The surface we are looking at is a largely hydrophobic sheet face on a bacterial cupin domain-containing protein, together with its N-terminal segment. A 69-residue minibinder lays two helices across the sheet and runs its own N-terminal loop alongside that segment.

Here is the target: MSQLKWTELTGSNGIMYANVRGDLTGKAPYEAFVLFPAGRDNPTHHHTQSLPTVVVQGTFYAVIDGKRTEYPAGSFYDLPAGLVHESGCVAGMNCLLFQYQSGGFDLVTK

And here is the starting binder: QKEFSKEEFEELARLLKKAYEKLKKQVKKLKESGIFARLSKRFRRRLERMLKIMSDVIEEMEEEIEENR

The predicted pose of the binder on its target:
């Protein structure tokens, strides 16, 4: 635990992560904090594994089939593997997320 | 890559604990209303696993904060 470090997610232009256990960039199970700057959006994408997430600070959003859902602090969501969506951090406050997976993280764009 | 300051670590622990307590309260309400039982078994397992992981991480962070006072 004493080794928490913010590392920029490669190619993300400002999205940071801090591994609690394991390594988000590896293939093994991990638990990590993820930090989005306020207003930072992701393009349309999906994940190859479901991604259980708690919003710790800020409000995160997702758009699925044109329907926008917002997740304020304290929310839990778990989007299924392969589900195409948009997502991002609502402007006004940075978004701090806490995530775990049984395998590594990915983000697959069209 | 930037290491956490003591202040950043303590703030992170506080925020995680606040989110944990909110989520735990929401799950309690869902159980009391019967909604929790209607969620899929997979979703319920992952939600409860998230709560367990958060609890363990918070405990470890609080122990570390106390050790470095």

The binder's first helix covers target F33, V56 and L96. Its second crosses target V54, F76, F98 and Y100, with salt bridges to D78 and R21 on either side. Every structure and binding effect here comes from computation, not from measurement. In each round a script mutates the best design so far, and we compare the two.

Round one tries A19F+M50I+E64F, flagged as a possible large loss of affinity. Binder M50 reaches into a pocket lined by target P52, T53, V54, F76, F98 and Y100; the shorter, branched isoleucine keeps only F76 and Y100. Binder F19 moves onto target F76, which binder L23 and F43 lose, and F64 gives up a hydrogen bond to the target's S2 backbone. An underfilled pocket and crowding are both plausible causes.

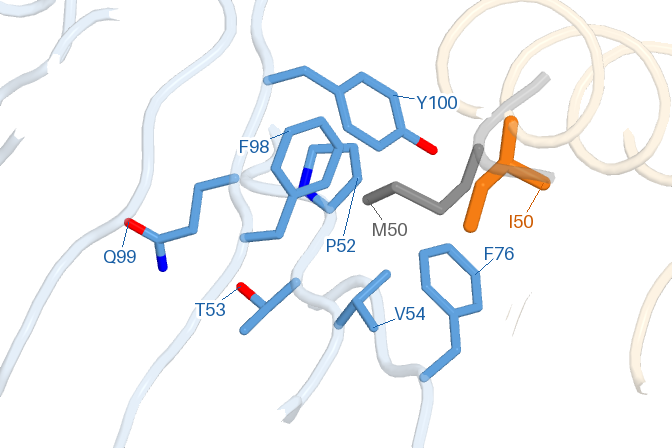
M50I among target P52, V54, F76, F98 and Y100, with the old side chain gray, the new one orange and target residues blue. Here and below, any dashes link polar atoms that lie close in one sampled model; a bond that most other predictions lack is treated as absent in the text.

Once E3K+M50K+V57T is introduced in round two, the predicted interaction weakens sharply. Binder K50 fills much of the pocket and hydrogen-bonds to the backbone of target P52 and F98, but that probably cannot pay for burying a charge. Binder T57 also trades target V20 for F98, and K3 only grazes the target.

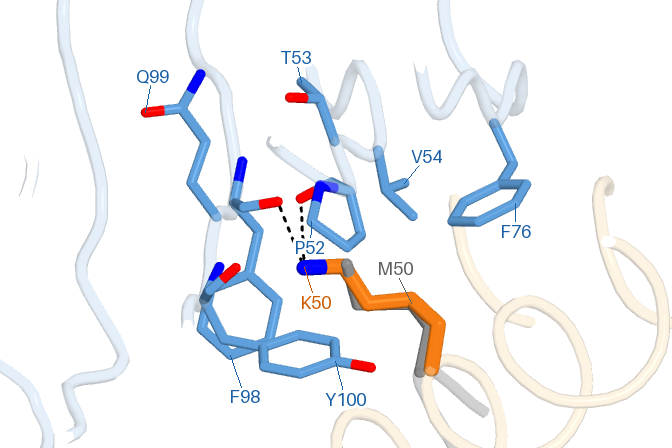
M50K with target P52, T53, V54, F76, F98 and Y100.

With L23F+L47M, in round three, the binder is expected to track the best design so far closely. Both positions stay on target F76, and the phenylalanine adds V54. This patch seems to accept different hydrophobic shapes without rewarding them. We keep the starting design.

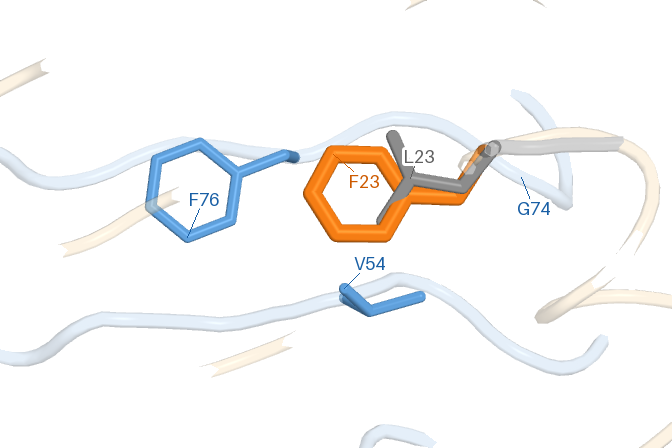
L23F with target V54, G74 and F76.

Where K2H+F4L is made, in round four, predicted affinity climbs. Binder H2 keeps the backbone hydrogen bond to target W6 and now packs against that residue too. The binder's new L4 gives up target A18 but holds the backbone pairing and its packing along target L4, K5 and W6. The loop may simply sit more snugly, though we cannot credit either mutation alone. Both are carried forward.

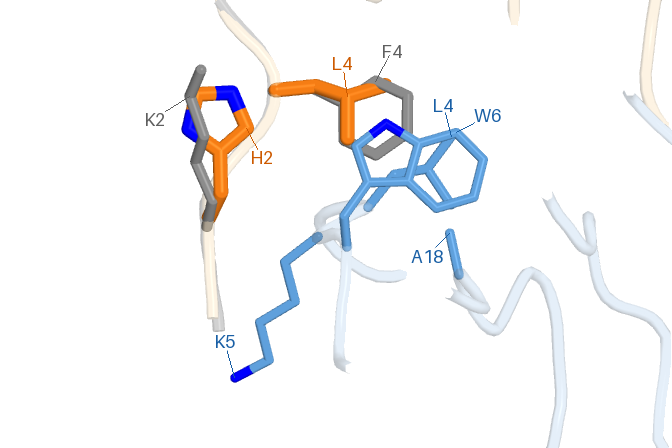
F4L and K2H with target L4, K5, W6 and A18.

Round five brings E3L+E60D, flagged as probably neutral for affinity. Binder L3 rests on target Q3 as the glutamate did. The shorter D60 loses the salt bridge to target R21, which suggests this exposed ion pair contributes little. Neither mutation is kept.

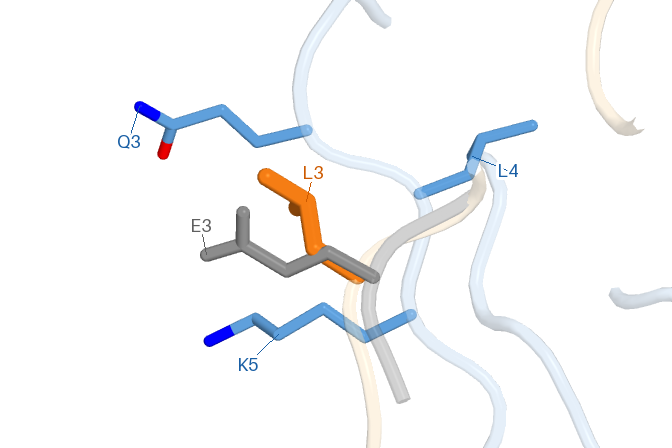
E3L with target Q3, L4 and K5.

Once H2W+R49G+M50Y goes in, in round six, the modelled interaction weakens. Binder W2 adds target M16, and Y50 hydrogen-bonds to the backbone of target P52 and Y100. But binder R46 loses its own bond to Y100, and G49 no longer covers that ring. Tyrosine may be too bulky for the pocket, and glycine tends to destabilize a helix.

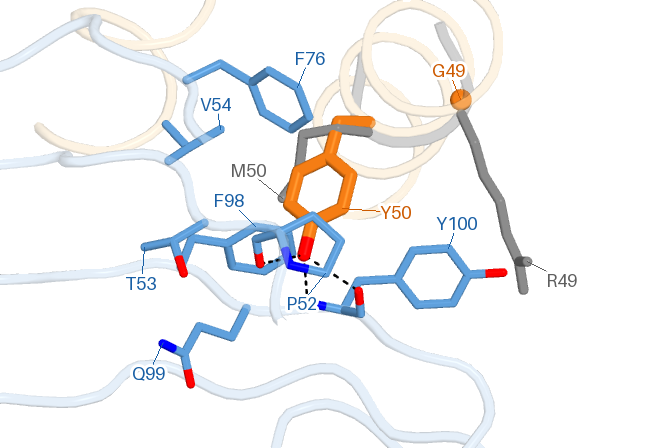
M50Y and R49G with target P52, V54, F76, F98 and Y100.

As long as it carries round seven's E3W+R46I+M50Y, the binder is predicted to underperform the best design so far. Binder W3 spreads along target Q3, L4 and K5, but I46 gives up the salt bridge to target D78 and the hydrogen bonds to S50 and Y100. Binder Y50 also misses target T53 and F98. The tyrosine, shared with the previous round, is a natural suspect.

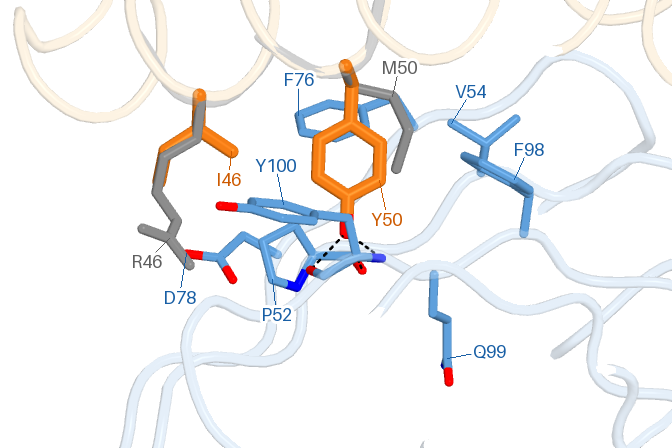
M50Y and R46I with target P52, F76, D78, F98 and Y100.

Where we make L16F+D56R+E64Y, in round eight, computed affinity rises. Binder F16 keeps target F33 and F98 and extends to V56, putting a ring among hydrophobic neighbours. Binder D56 had no lasting contact, whereas arginine forms a salt bridge with target E31, despite lying near the positive R21. Binder Y64 packs against target M1 and Q3 and hydrogen-bonds to Q3, where glutamate hardly engaged. Any of these could contribute, and all three are carried forward.

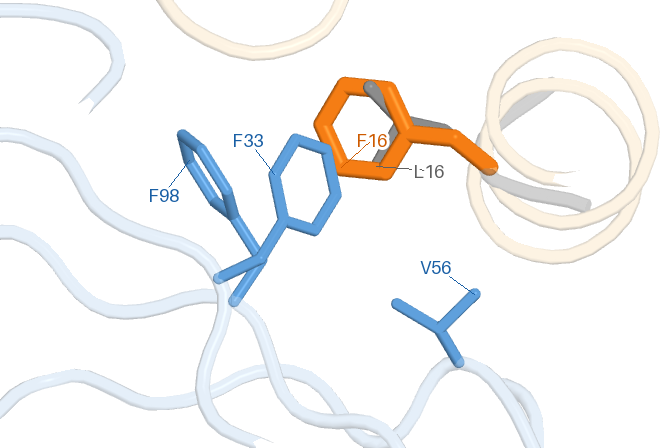
L16F with target F33, V56 and F98.

For F16Q+Q26E, round nine, the prediction flags little or no change in affinity. Binder Q16 retains only target F33, and E26 drops a faint contact with G74. Meanwhile binder L15 picks up target Q57 and L96, perhaps compensating. So the ring at position 16 does not look essential, although we keep it.

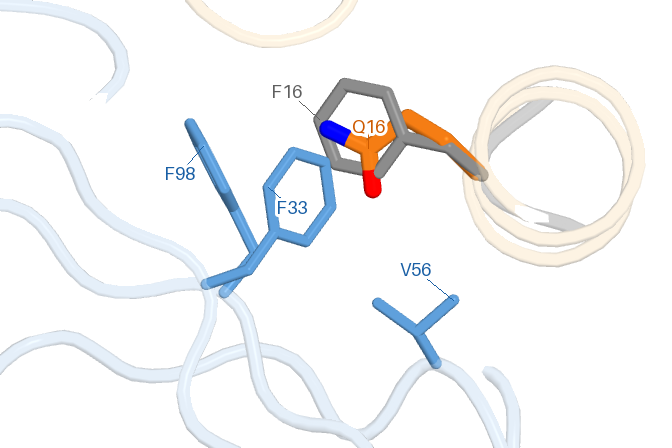
F16Q with target F33, V56 and F98.

Once A19W+M54V is introduced in round ten, the predicted interaction weakens. Binder A19 touches only target V56; tryptophan adds V54, G74 and a hydrogen bond to the S75 backbone. The valine at binder position 54 shifts from target V54 to F98. The added contacts do not explain the loss, but a large ring may prevent the first helix from settling.

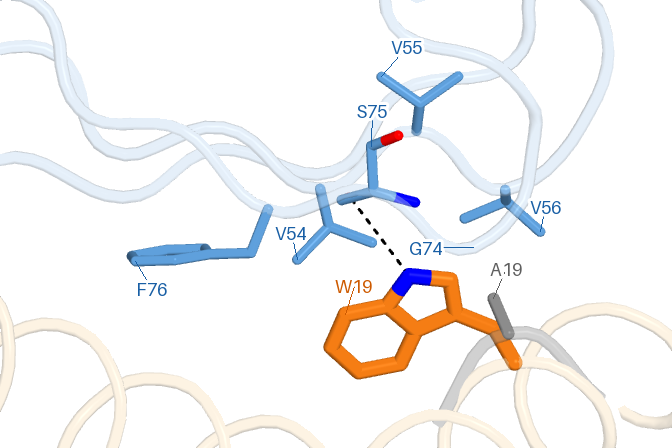
A19W with target V54, V56, G74, S75 and F76.

With Q1S+L47M in round eleven, the binder should, by prediction, keep pace with the best design so far. Serine lies against target K5 and T7, which glutamine only brushed, and methionine again substitutes for leucine on target F76. Both look like tolerated swaps, and neither is adopted.

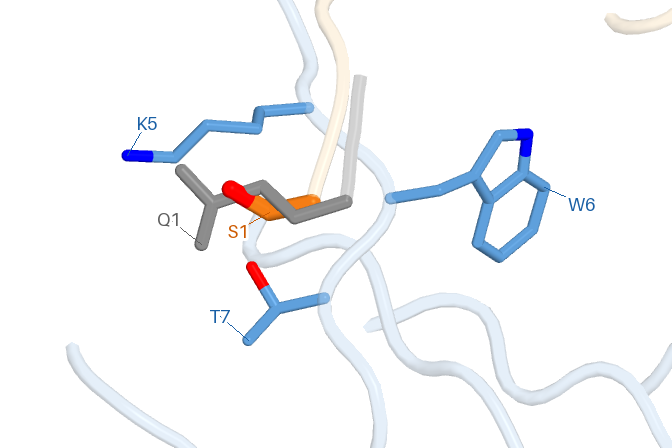
Q1S with target K5, W6 and T7.

Where L23F+Q26K+R46A is made, in round twelve, modelled affinity is preserved. Binder A46 loses the salt bridge to target D78 but keeps the backbone hydrogen bond involving Y100. New contacts may offset that: binder R42 bonds to the D78 backbone, K26 bonds to target S75, and F23 adds V54 and G74. The best design so far stands.

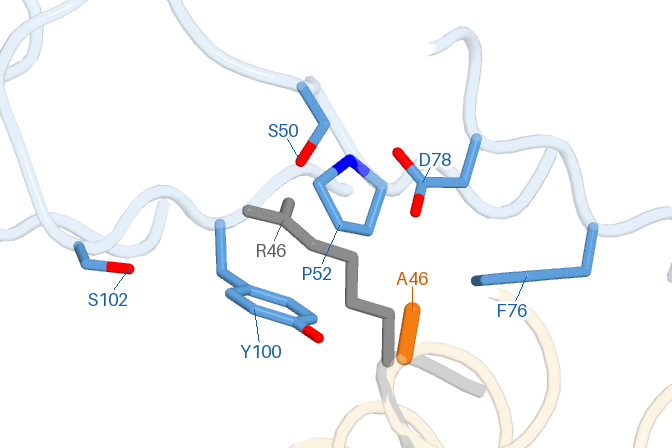
R46A with target S50, P52, D78 and Y100.

Round thirteen, Q1S+R46A+Y64W, is flagged as likely to leave affinity where it is. The salt bridge to target D78 goes again, this time without those replacements. Binder W64 keeps target M1 but loses Q3, while S1 touches T7. Neither the R46 salt bridge nor the Y64 hydrogen bond appears indispensable. We carry nothing forward.

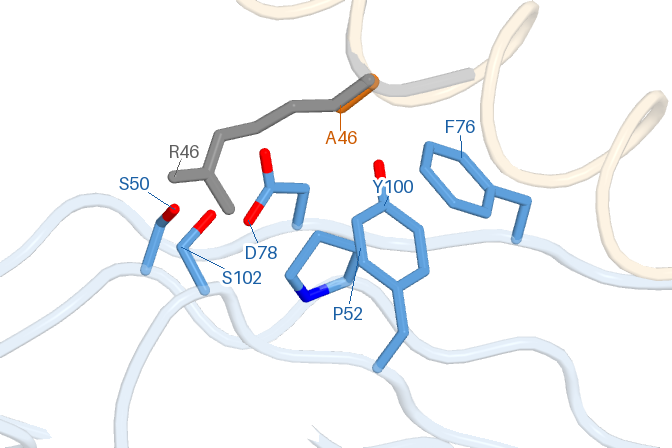
R46A with target P52, F76, D78, Y100 and S102.

Once E3I+F16V+M50E is in place, in round fourteen, the computed interaction weakens. Binder I3 keeps the glutamate's contacts, V16 retreats to target F33, and E50 loses target P52, T53 and F98. Binder L4 and Y64 also lose hydrogen bonds to target Q3. Since glutamine at 16 made a similar retreat without apparent cost, the likelier cause is a carboxylate in the hydrophobic pocket.

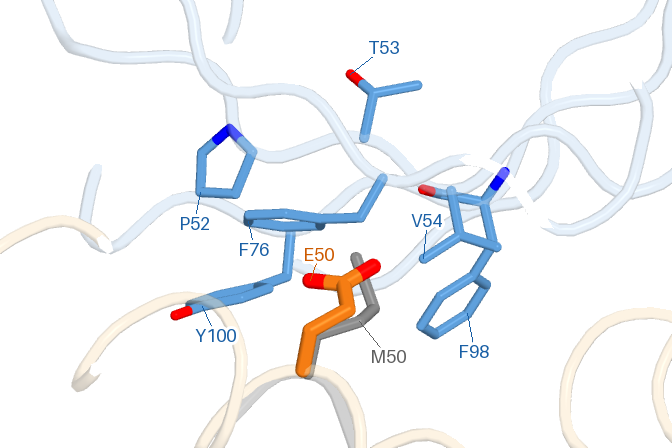
M50E with target P52, T53, V54, F76, F98 and Y100.

Given H2F+K22L+R56Q in round fifteen, the binder is expected to run level with the best design so far. Binder F2 holds target W6 and adds M16, and L22 stays on G74. Binder Q56 loses the salt bridge to target E31 but also escapes the like charge of R21, so those effects may cancel. Even the loss of backbone pairing between binder L4 and target L4 is absorbed. These mutations are not kept.

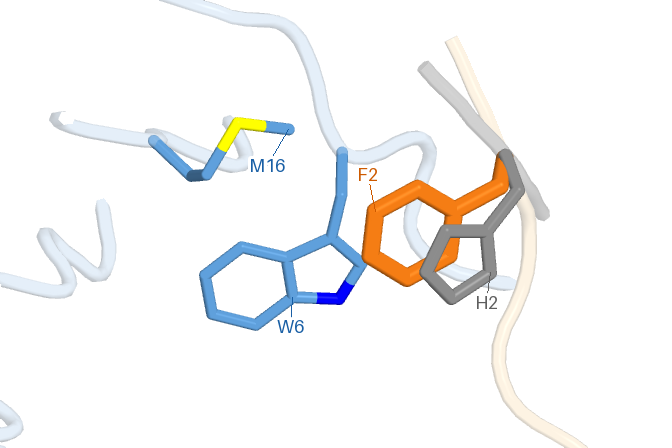
H2F with target W6 and M16.

Where H2L+A19W+F43A is made, in round sixteen, predicted affinity slips. Binder A43 abandons target F76 and D78, L2 keeps only its backbone bond to W6, and W19 wedges against V56, A73 and G74. The L4 pairing goes too, but that was tolerated a round ago, so lost side-chain packing and bulk at position 19 seem better explanations.

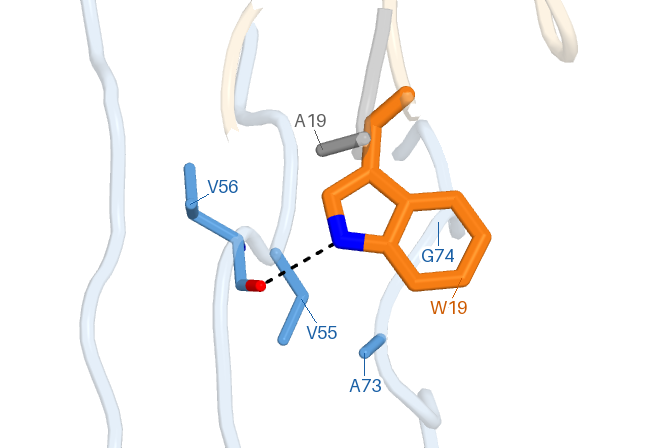
A19W with target V55, V56, A73 and G74.

Round seventeen tries A19E+L47K+E60P, and the flag is a possible loss of affinity. Binder E19 hydrogen-bonds to the target's G74 backbone but brings a charge against V56, while K47 brings another against F76. Binder P60 loses the salt bridge to target R21 and may distort the second helix. Each is chemically unfavorable, and we cannot separate them.

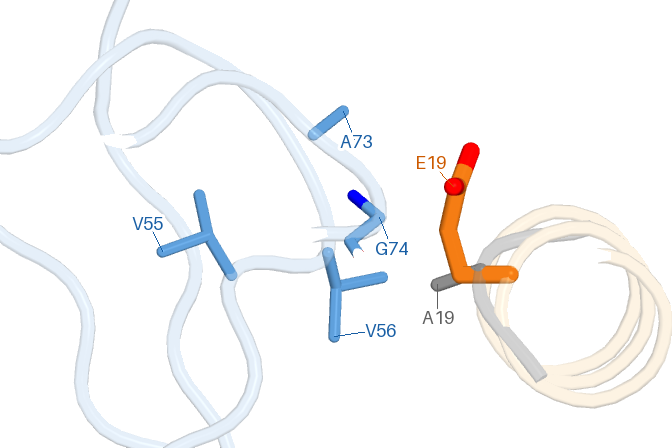
A19E with target V55, V56, A73 and G74.

Once K22Y+R56I is introduced in round eighteen, the predicted interaction persists much as before. Binder Y22 lies on target G74, as lysine did. Binder I56 gives up target E31 and scarcely meets R21, again suggesting that the arginine's net contribution is small. Neither mutation is retained.

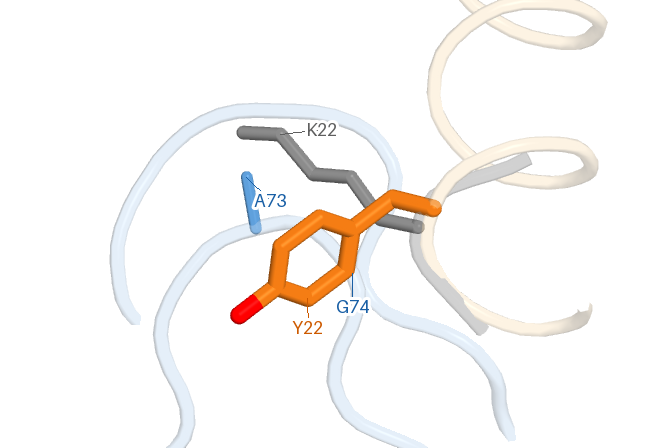
K22Y with target A73 and G74.

That leaves the design from round eight as the overall best. It carries K2H+F4L+L16F+D56R+E64Y, has a confidently modelled interface, and is predicted to bind better than the starting design.

Here is its sequence: QHELSKEEFEELARLFKKAYEKLKKQVKKLKESGIFARLSKRFRRRLERMLKIMSRVIEEMEEYIEENR

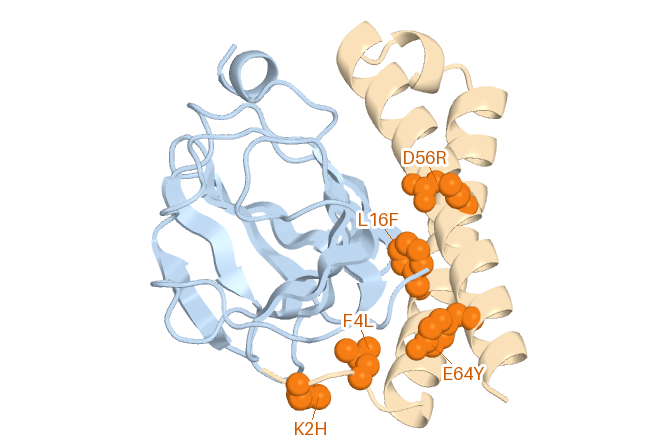
The whole final complex, with the target pale blue, the binder pale orange and side chains that differ from the start as orange spheres.

So what does this target want? The predictions favor a flexible, uncharged, hydrophobic side chain at binder position 50, filling the pocket between target P52, V54, F76, F98 and Y100. Every design that replaced this methionine fared worse. The same holds for the small alanine at binder position 19, against target V56, although neither position was ever changed alone.

Around that core, the predictions favor hydrophobic cover for target F76 from binder positions 23, 43 and 47, with some freedom of shape at 23 and 47. At the binder's N-terminus, they favor a ring at position 2 against target W6, with its backbone hydrogen bond intact, and leucine at position 4. Binder F16, R56 and Y64 help as a set, yet each can be replaced in some combination at little predicted cost, and the peripheral salt bridges look similarly negotiable.

What the predictions advise against is charge on the hydrophobic face, anything bulky at position 19, a branched or aromatic residue at 50, and probably glycine or proline within the second helix. They favor side chains that fit the available space over ones that merely add contacts.